The target was a transcriptional regulator containing an XRE-family HTH domain, from Selenomonadaceae.

Target sequence: MRLTELRKEKKISQKEFSLIFNVAQNTVSQWETGKRSIDTETLKKIADYFMVTTDYLLGLDEIKSRPSHLEISEDDITLLQKIKNLSPDKREIVDTVIKVNNSDKK

Starting nanobody, numbered sequentially along its chain: QVQLQESGGGLVQAGGSLRLSCAASGSISIRKNMTWYRQAPGKQREWVATMGSRGFLFYASSVEGRFTLSRDNAKNTVYLQMNSLKPEDTAVYYCNLQTRRGDYWGQGTQVTVSS

Backbone model:
């Protein structure tokens, strides 16, 4: 389980984490050491809080998170459809604009 | 770029209610948390409440039972319903969009609770 890793990545102490999830600090410590199991509902909440999959949280997968259609807005879908309909030459223009803007924002 | 607009702040008597809104515009990453923070003058910024991208709700103990998060996906807006307001709730309230690639902040909205 990657709970300690994820908590430290967000710079949250065990105490702060316990307050967010309304549990004792010792409960967080026991989860992190593997001395206490996490119920399914709490596991889902932890995964949601850290924006990771439950498989990643459990250490069953190396992929931290995946895009899903449920997290893509209708505006995003519309934009993607417009991009898909571009000719290759016009698609390159869009790709170049994106590349330039990402390079300039460091 | 993501832009956040808070609204709904104002002056209210103790025991009253306000509803804050945080509207997001622009390109939005696939996974995000919408978080409310508040900062009173001379104090450190305090976490208030978080809505996870899948809808799980998290509240600071000081506001649990009094404040309620909700959202309108069509408007890309998260609401903070604040009931039973106390003078200690007086602060600037900030909306924050947390993503895996970075955070975005609104400008804040003032909430003042008179006794």
């Amino acid at each position: 389980m990657r709970l300690t890793e994820l908590r430290k990545e967000k710079k949250i102490s065990q105490k702060e984490f316990s307050l967010i999830f309304n549990v004792a600090q010792n409960t967080v410590s026991q989860w992190e050491t593997g001395k206490r199991s996490i119920d399914t509902e709490t596991l889902k909440k932890i995964a949601d809080y850290f924006m990771v999959t439950t498989d990643y949280l459990l250490g069953l997968d190396e992929i931290k998170s995946r895009p899903s259609h449920l997290e893509i807005s209708e505006d995003d879908i519309t934009l993607l459809q417009k991009i898909k309909n571009l000719s290759p030459d016009k698609r390159e223009i869009v790709d170049t604009v994106i590349k330039v803007n990402n390079s300039d924002k460091k | 770029q993501v832009q956040l607009q808070e609204s709904g702040g104002g002056l209210v008597q103790a025991g009253g209610s306000l509803r804050l809104s945080c509207a997001a515009s622009g390109s939005i990453s696939i996974r995000k948390n919408m978080t409310w923070y508040r900062q009173a003058p001379g104090k450190q910024r305090e976490w208030v409440a978080t809505m996870g991208s899948r809808g799980f709700l998290f509240y600071a103990s000081s506001v649990e039972g009094r404040f309620t998060l909700s959202r309108d996906n069509a408007k890309n807006t998260v609401y903070l319903q604040m009931n039973s307001l106390k003078p200690e709730d007086t602060a600037v309230y900030y909306c924050n969009l947390q993503t895996r690639r970075g955070d975005y902040w609104g400008q804040g909205t003032q909430v003042t609770v008179s006794s």

All structures and outcomes described here were computed rather than measured.

## Trial 1: R54→Q

The R54→Q variant, altered in CDR2, was predicted to bind about as well as the starting nanobody. Neither could be placed reliably on the target, so no contacts were available to interpret the loss of charge. The starting design was retained.

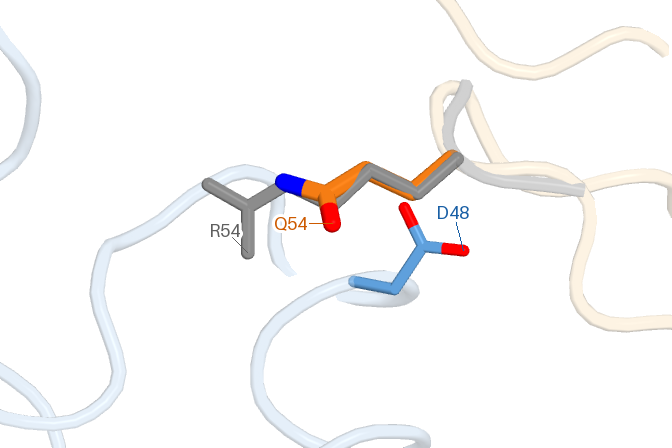
R54→Q near target D48, with the old binder laid onto the new pose (old side chain gray, new one orange, target residues blue). The close-ups each come from a single predicted structure, whose polar contacts are dashed; the text goes by what most predictions agree on, which may be fewer bonds.

## Trial 2: L57→R + Q98→I

Per the model, L57→R + Q98→I probably impaired recognition of the target. The pair added a charge to CDR2 and removed a polar group from CDR3, but the binding geometry remained uncertain and offered no explanation. Both mutations were dropped.

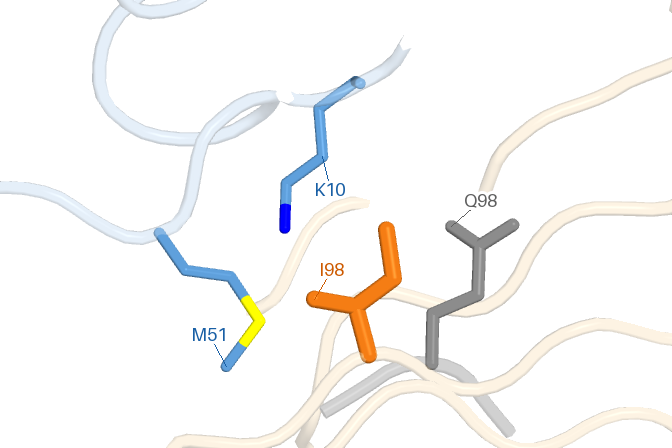
Q98→I with target K10 and M51.

## Trial 3: N33→W + Q98→W

N33→W + Q98→W rendered the nanobody a weaker predicted binder. Large aromatic rings replaced amides in CDR1 and CDR3 without producing a well-defined complex, and the starting design remained the best so far.

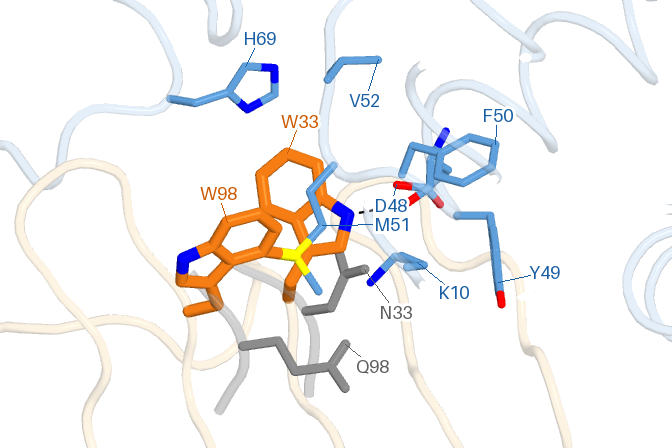
N33→W + Q98→W amid target residues including K10, Y49 and M51.

## Trial 4: G52→A + Q98→D

With G52→A + Q98→D, the modelled interaction was reinforced, and a credible binding geometry emerged. In CDR2, A52 rested against target D48, while D98 in CDR3 formed a salt bridge with target K10. The added methyl group and the complementary charge may both have helped anchor the binder, but their effects were not separated. This became the best design so far.

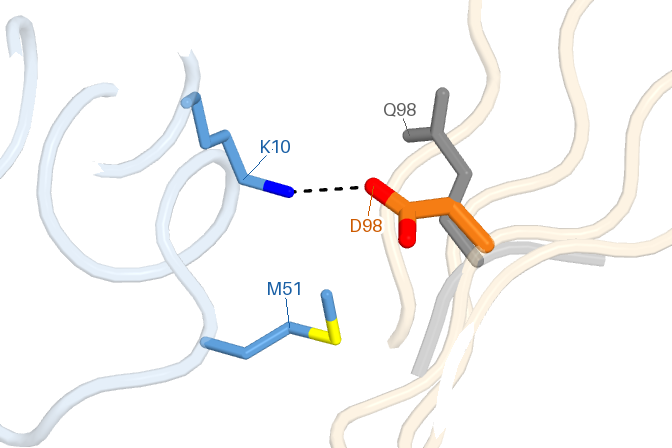
Q98→D with target K10 and M51.

## Trial 5: S27→H + G55→Y

Relative to the best design so far, S27→H + G55→Y lowered the predicted affinity. S27 in CDR1 had grazed target S73, and G55 in CDR2 had grazed target D48. With larger residues at both positions, the binder's placement became uncertain again. Neither mutation was kept.

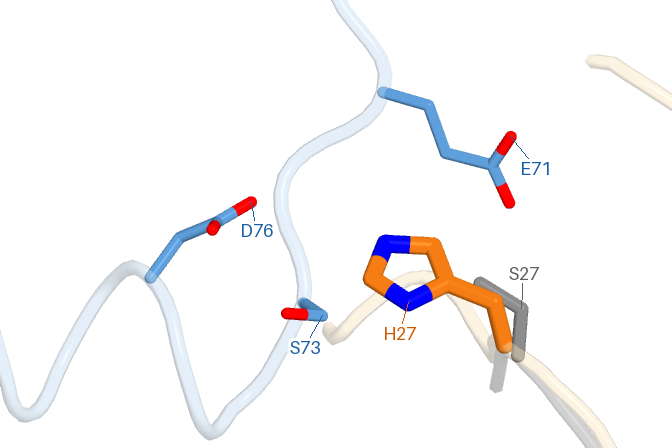
S27→H with target E71, S73 and D76.

## Trial 6: I30→L + T50→E + D98→V

The I30→L + T50→E + D98→V variant was predicted to bind far more weakly and was discarded. Binder I30 had packed against target I72 and E74, sharing a backbone hydrogen bond with I72, and binder T50 had leaned on target Y49. The variant had no dependable pose. Valine could not preserve the salt bridge to target K10, a plausible cost, although any of the three mutations could have contributed.

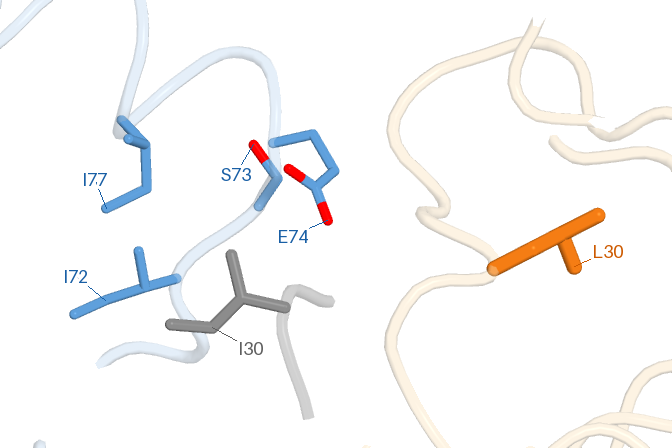
I30→L with target I72, S73, E74 and I77, the variant laid onto the earlier pose.

## Trial 7: S27→Q + I30→W + F58→S

In the model, S27→Q + I30→W + F58→S probably left recognition about the same. Binder Q27 made no lasting contact, and W30 only brushed target E71. Binder F58 had nestled among target I20, F21, K45 and Y49, whereas S58 touched I20 and hydrogen-bonded to its backbone.

The nanobody also shifted, bringing its W47 against target L19, moving its F56 from target K44 to I20, and adding a hydrogen bond from its G55 backbone to target D48. These gains may have offset the losses. The mutations were not adopted.

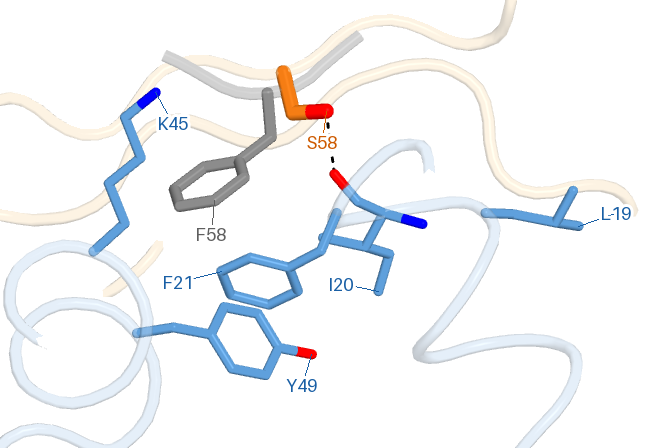
F58→S with target L19, I20, F21, K45 and Y49.

## Trial 8: T50→R

T50→R made the nanobody a far weaker predicted binder. The compact CDR2 threonine had packed against target Y49, and with arginine no reliable complex emerged. A long, charged side chain probably fitted poorly there, so threonine stayed.

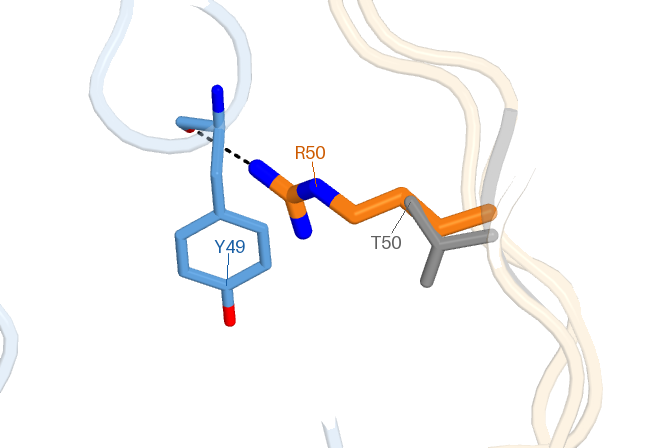
T50→R with target Y49.

## Trial 9: R31→M + F56→A

R31→M + F56→A strengthened the computed interaction. In CDR1, position 31 gave up only a glancing contact with target M51. In CDR2, A56 lost the phenylalanine's contact with target K44 but kept its packing against K45 and D48 and its backbone hydrogen bond to D48.

New hydrogen bonds joined binder S53 and the G55 backbone to target D48, and binder R54 to the backbone of target A47. Removing the ring may have let the loop settle closer, though neither mutation was tested alone. Both were carried forward.

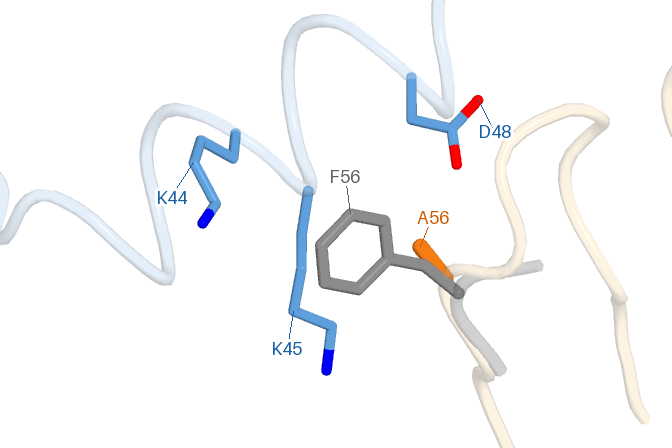
F56→A with target K44, K45 and D48.

## Trial 10: G55→T

Against the best design so far, G55→T sharply lowered the predicted affinity. The glycine backbone had hydrogen-bonded to target D48, and the variant could not be positioned with confidence. Glycine allows backbone angles that a β-branched residue resists, so threonine may have distorted the CDR2 turn. Glycine was retained.

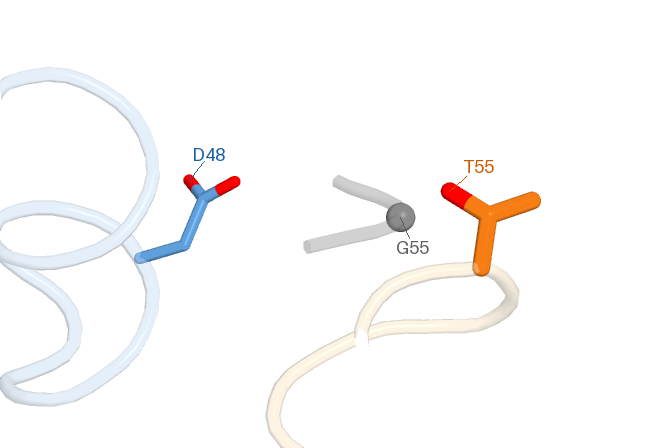
G55→T with target D48.

## Trial 11: A52→S

The A52→S variant was expected to bind far more weakly than the best design so far. Alanine had packed against target D48, and adding one hydroxyl left the binding geometry unresolved. The site may have been too tight, or may have buried the hydroxyl without a partner. Alanine stayed.

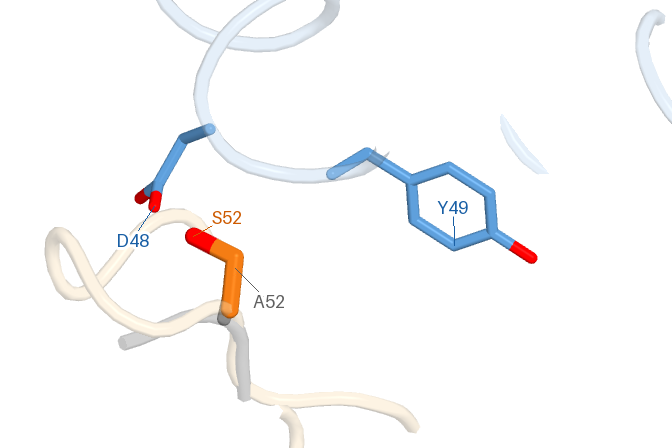
A52→S with target D48 and Y49, the variant laid onto the earlier pose.

## Trial 12: S29→P

Per the model, S29→P probably enhanced recognition. The CDR1 serine had skimmed target L70, whereas proline packed against target E71. Binder I30 gained a backbone-to-backbone hydrogen bond with target I72 and contact with I77, and binder D98 met target M51. Hydrogen bonds from binder S53 to target D48 and from binder R100 to target S65 were lost. Proline restricts the backbone and may have held CDR1 in a suitable shape. It was carried forward.

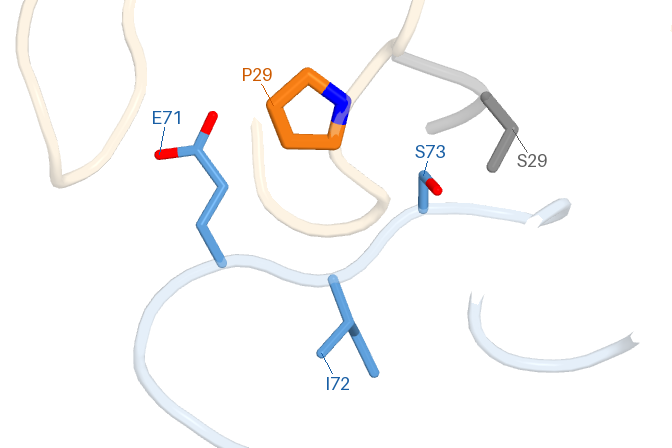
S29→P with target E71, I72 and S73, the old binder laid onto the new pose.

## Trial 13: R54→Q + T99→S + D103→Q

R54→Q + T99→S + D103→Q rendered the nanobody a stronger predicted binder. Q54 gave up arginine's salt bridge with target D48 and its hydrogen bonds to the A47 and V52 backbones, but kept the packing and backbone hydrogen bond with D48. In CDR3, S99 only grazed target M51, and position 103 remained without a steady partner.

The new contacts lay in CDR1, where I28 paired its backbone with that of target E74 and K32 formed a salt bridge to the same glutamate. Binder P29 lost its packing against target E71, as did binder D98 and R100 against target M51. The contacts did not reveal which mutation drove this rearrangement. All three were kept.

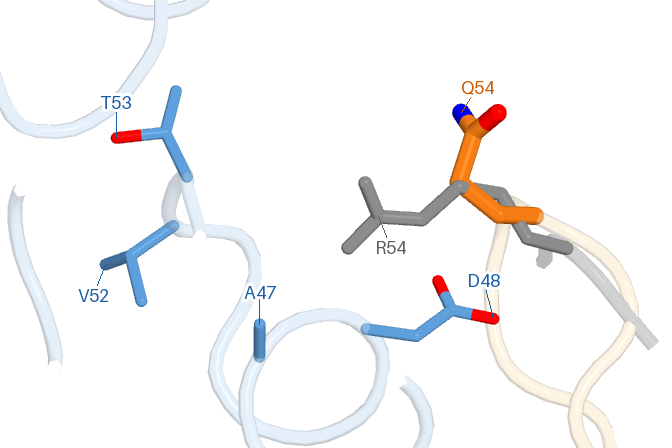
R54→Q with target A47, D48, V52 and T53.

## Trial 14: N33→I + L57→Y

With N33→I + L57→Y, the modelled interaction was severely undermined. Binder I33 packed against target Y49 and M51 but could not reproduce asparagine's hydrogen bond to the Y49 backbone. Binder position 57 lost its backbone hydrogen bond to target K45. New links from binder R101 to target E71 and D76 apparently did not compensate, and the pair was dropped.

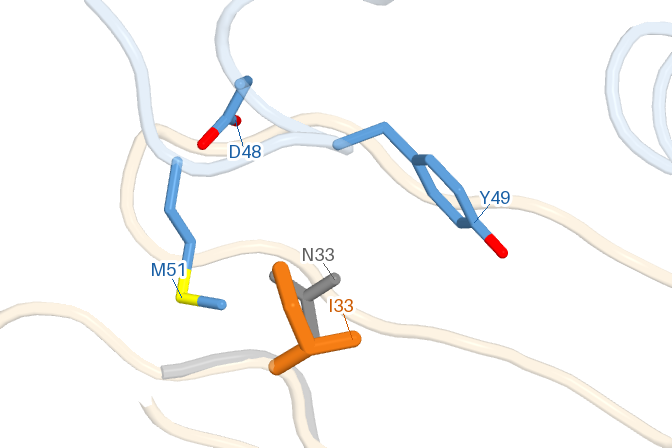
N33→I with target D48, Y49 and M51.

## Trial 15: F58→Y

Relative to the best design so far, F58→Y greatly lowered the predicted affinity. Tyrosine still met target I20 and F21 but no longer K45 or Y49. Some packing appeared elsewhere, yet binder K32, N33 and A52 lost contacts with target E74, M51 and D48, respectively. The largely nonpolar site probably accommodated the hydroxyl poorly. Phenylalanine stayed.

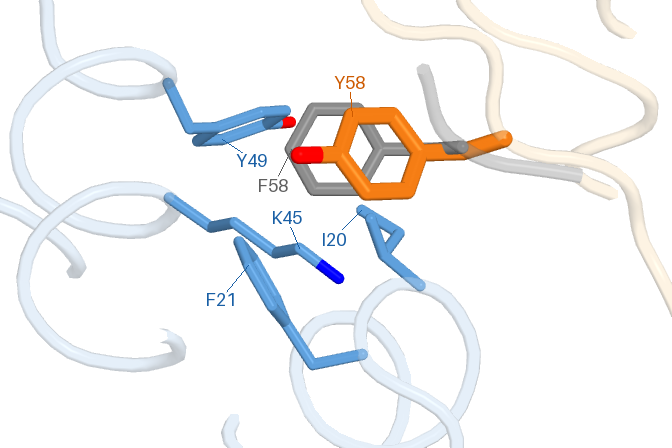
F58→Y with target I20, F21, K45 and Y49.

## Trial 16: G26→K + S27→Y

The G26→K + S27→Y variant was predicted to bind more weakly. Binder K26, like the glycine, only brushed target D75. Binder Y27 gained packing and a backbone hydrogen bond with D75, but binder L57 lost its bond to target K45. A local gain in CDR1 may thus have come at the expense of CDR2. Neither mutation was kept.

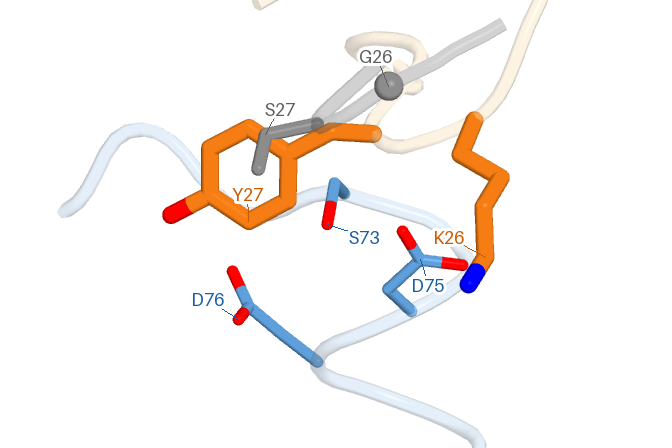
G26→K + S27→Y with target S73, D75 and D76.

## Trial 17: P29→M + R101→D

According to the model, P29→M + R101→D probably impaired recognition. Binder P29 had lightly touched target I72 and S73, and binder R101 had lain against target E71. Neither replacement held a contact, and binder I30 stopped packing against target I72. A looser CDR1 or repulsion between the aspartate and E71 could have been responsible. Both mutations were discarded.

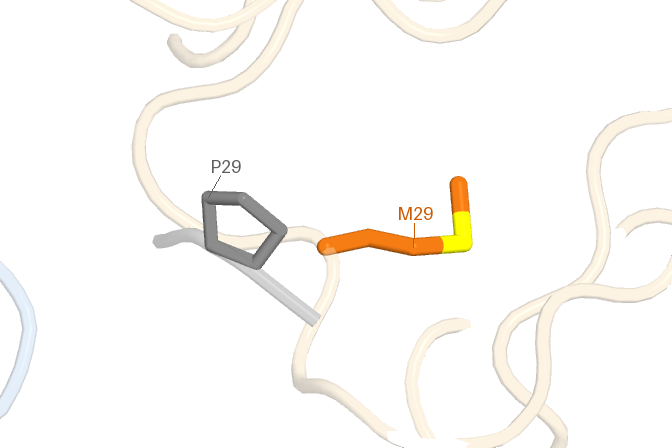
P29→M with the old binder laid onto the new pose and no target residue near enough to draw.

## Trial 18: S27→H + F58→M

S27→H + F58→M made the nanobody a far weaker predicted binder. Binder H27 packed against and hydrogen-bonded to target S73, and binder T50 gained contact with target Y49. Binder M58 still reached target I20, F21 and Y49, but target K45 lost both that position's packing and the bond from binder L57. Removal of the flat ring was a plausible cause, though S27→H had also appeared in an earlier unfavorable pair. The variant was set aside.

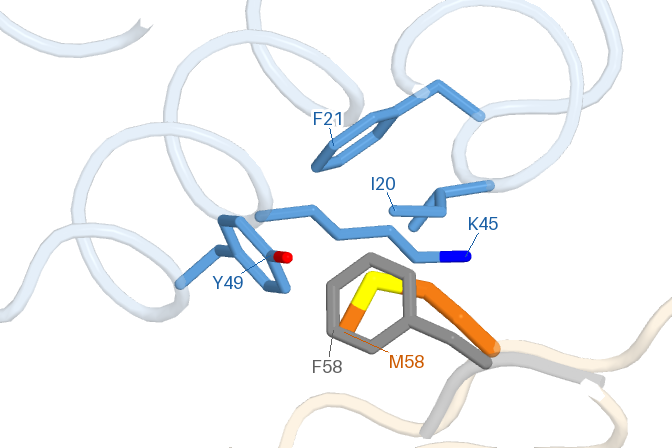
F58→M with target I20, F21, K45 and Y49.

## The resulting design

The best design overall came from trial 13 and carried S29→P + R31→M + G52→A + R54→Q + F56→A + Q98→D + T99→S + D103→Q. It was predicted to bind far better than the starting nanobody, through a confidently modelled interface.

Final sequence: QVQLQESGGGLVQAGGSLRLSCAASGSIPIMKNMTWYRQAPGKQREWVATMASQGALFYASSVEGRFTLSRDNAKNTVYLQMNSLKPEDTAVYYCNLDSRRGQYWGQGTQVTVSS

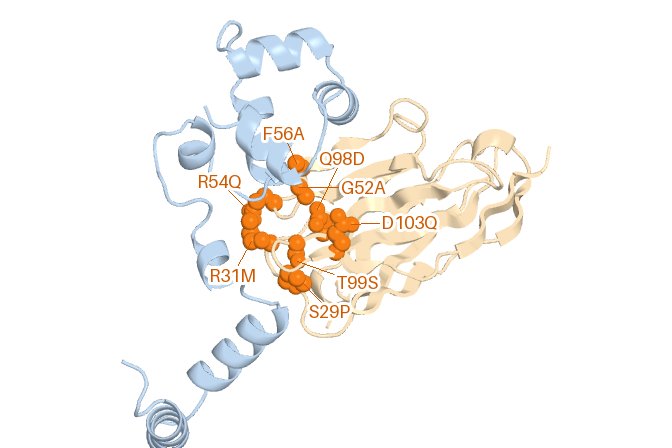
The whole final complex, with the target pale blue, the binder pale orange and side chains that differ from the start as orange spheres.

The predictions favored a CDR2 whose backbone hydrogen-bonded to target D48 through residues 53–56 and to target K45 through L57. Small residues suited this loop: alanine at 52, glycine at 55 and, as part of a pair, alanine at 56. Beside it, phenylalanine at 58 best covered target I20, F21, K45 and Y49.

In CDR1, they favored proline at 29, flanked by isoleucines that packed against target I72 and E74 and paired with their backbones. Polar anchors completed the interface: binder K32 with target E74, binder N33 with the target Y49 backbone, and binder D98 with target K10. Binder R100 and R101 lay against target E71.

The clearest changes to avoid, each predicted to be very costly alone, were arginine at 50, serine at 52, threonine at 55 and tyrosine at 58. Combinations that enlarged position 27 or made 33 or 98 hydrophobic never improved predicted binding, even when they added contacts.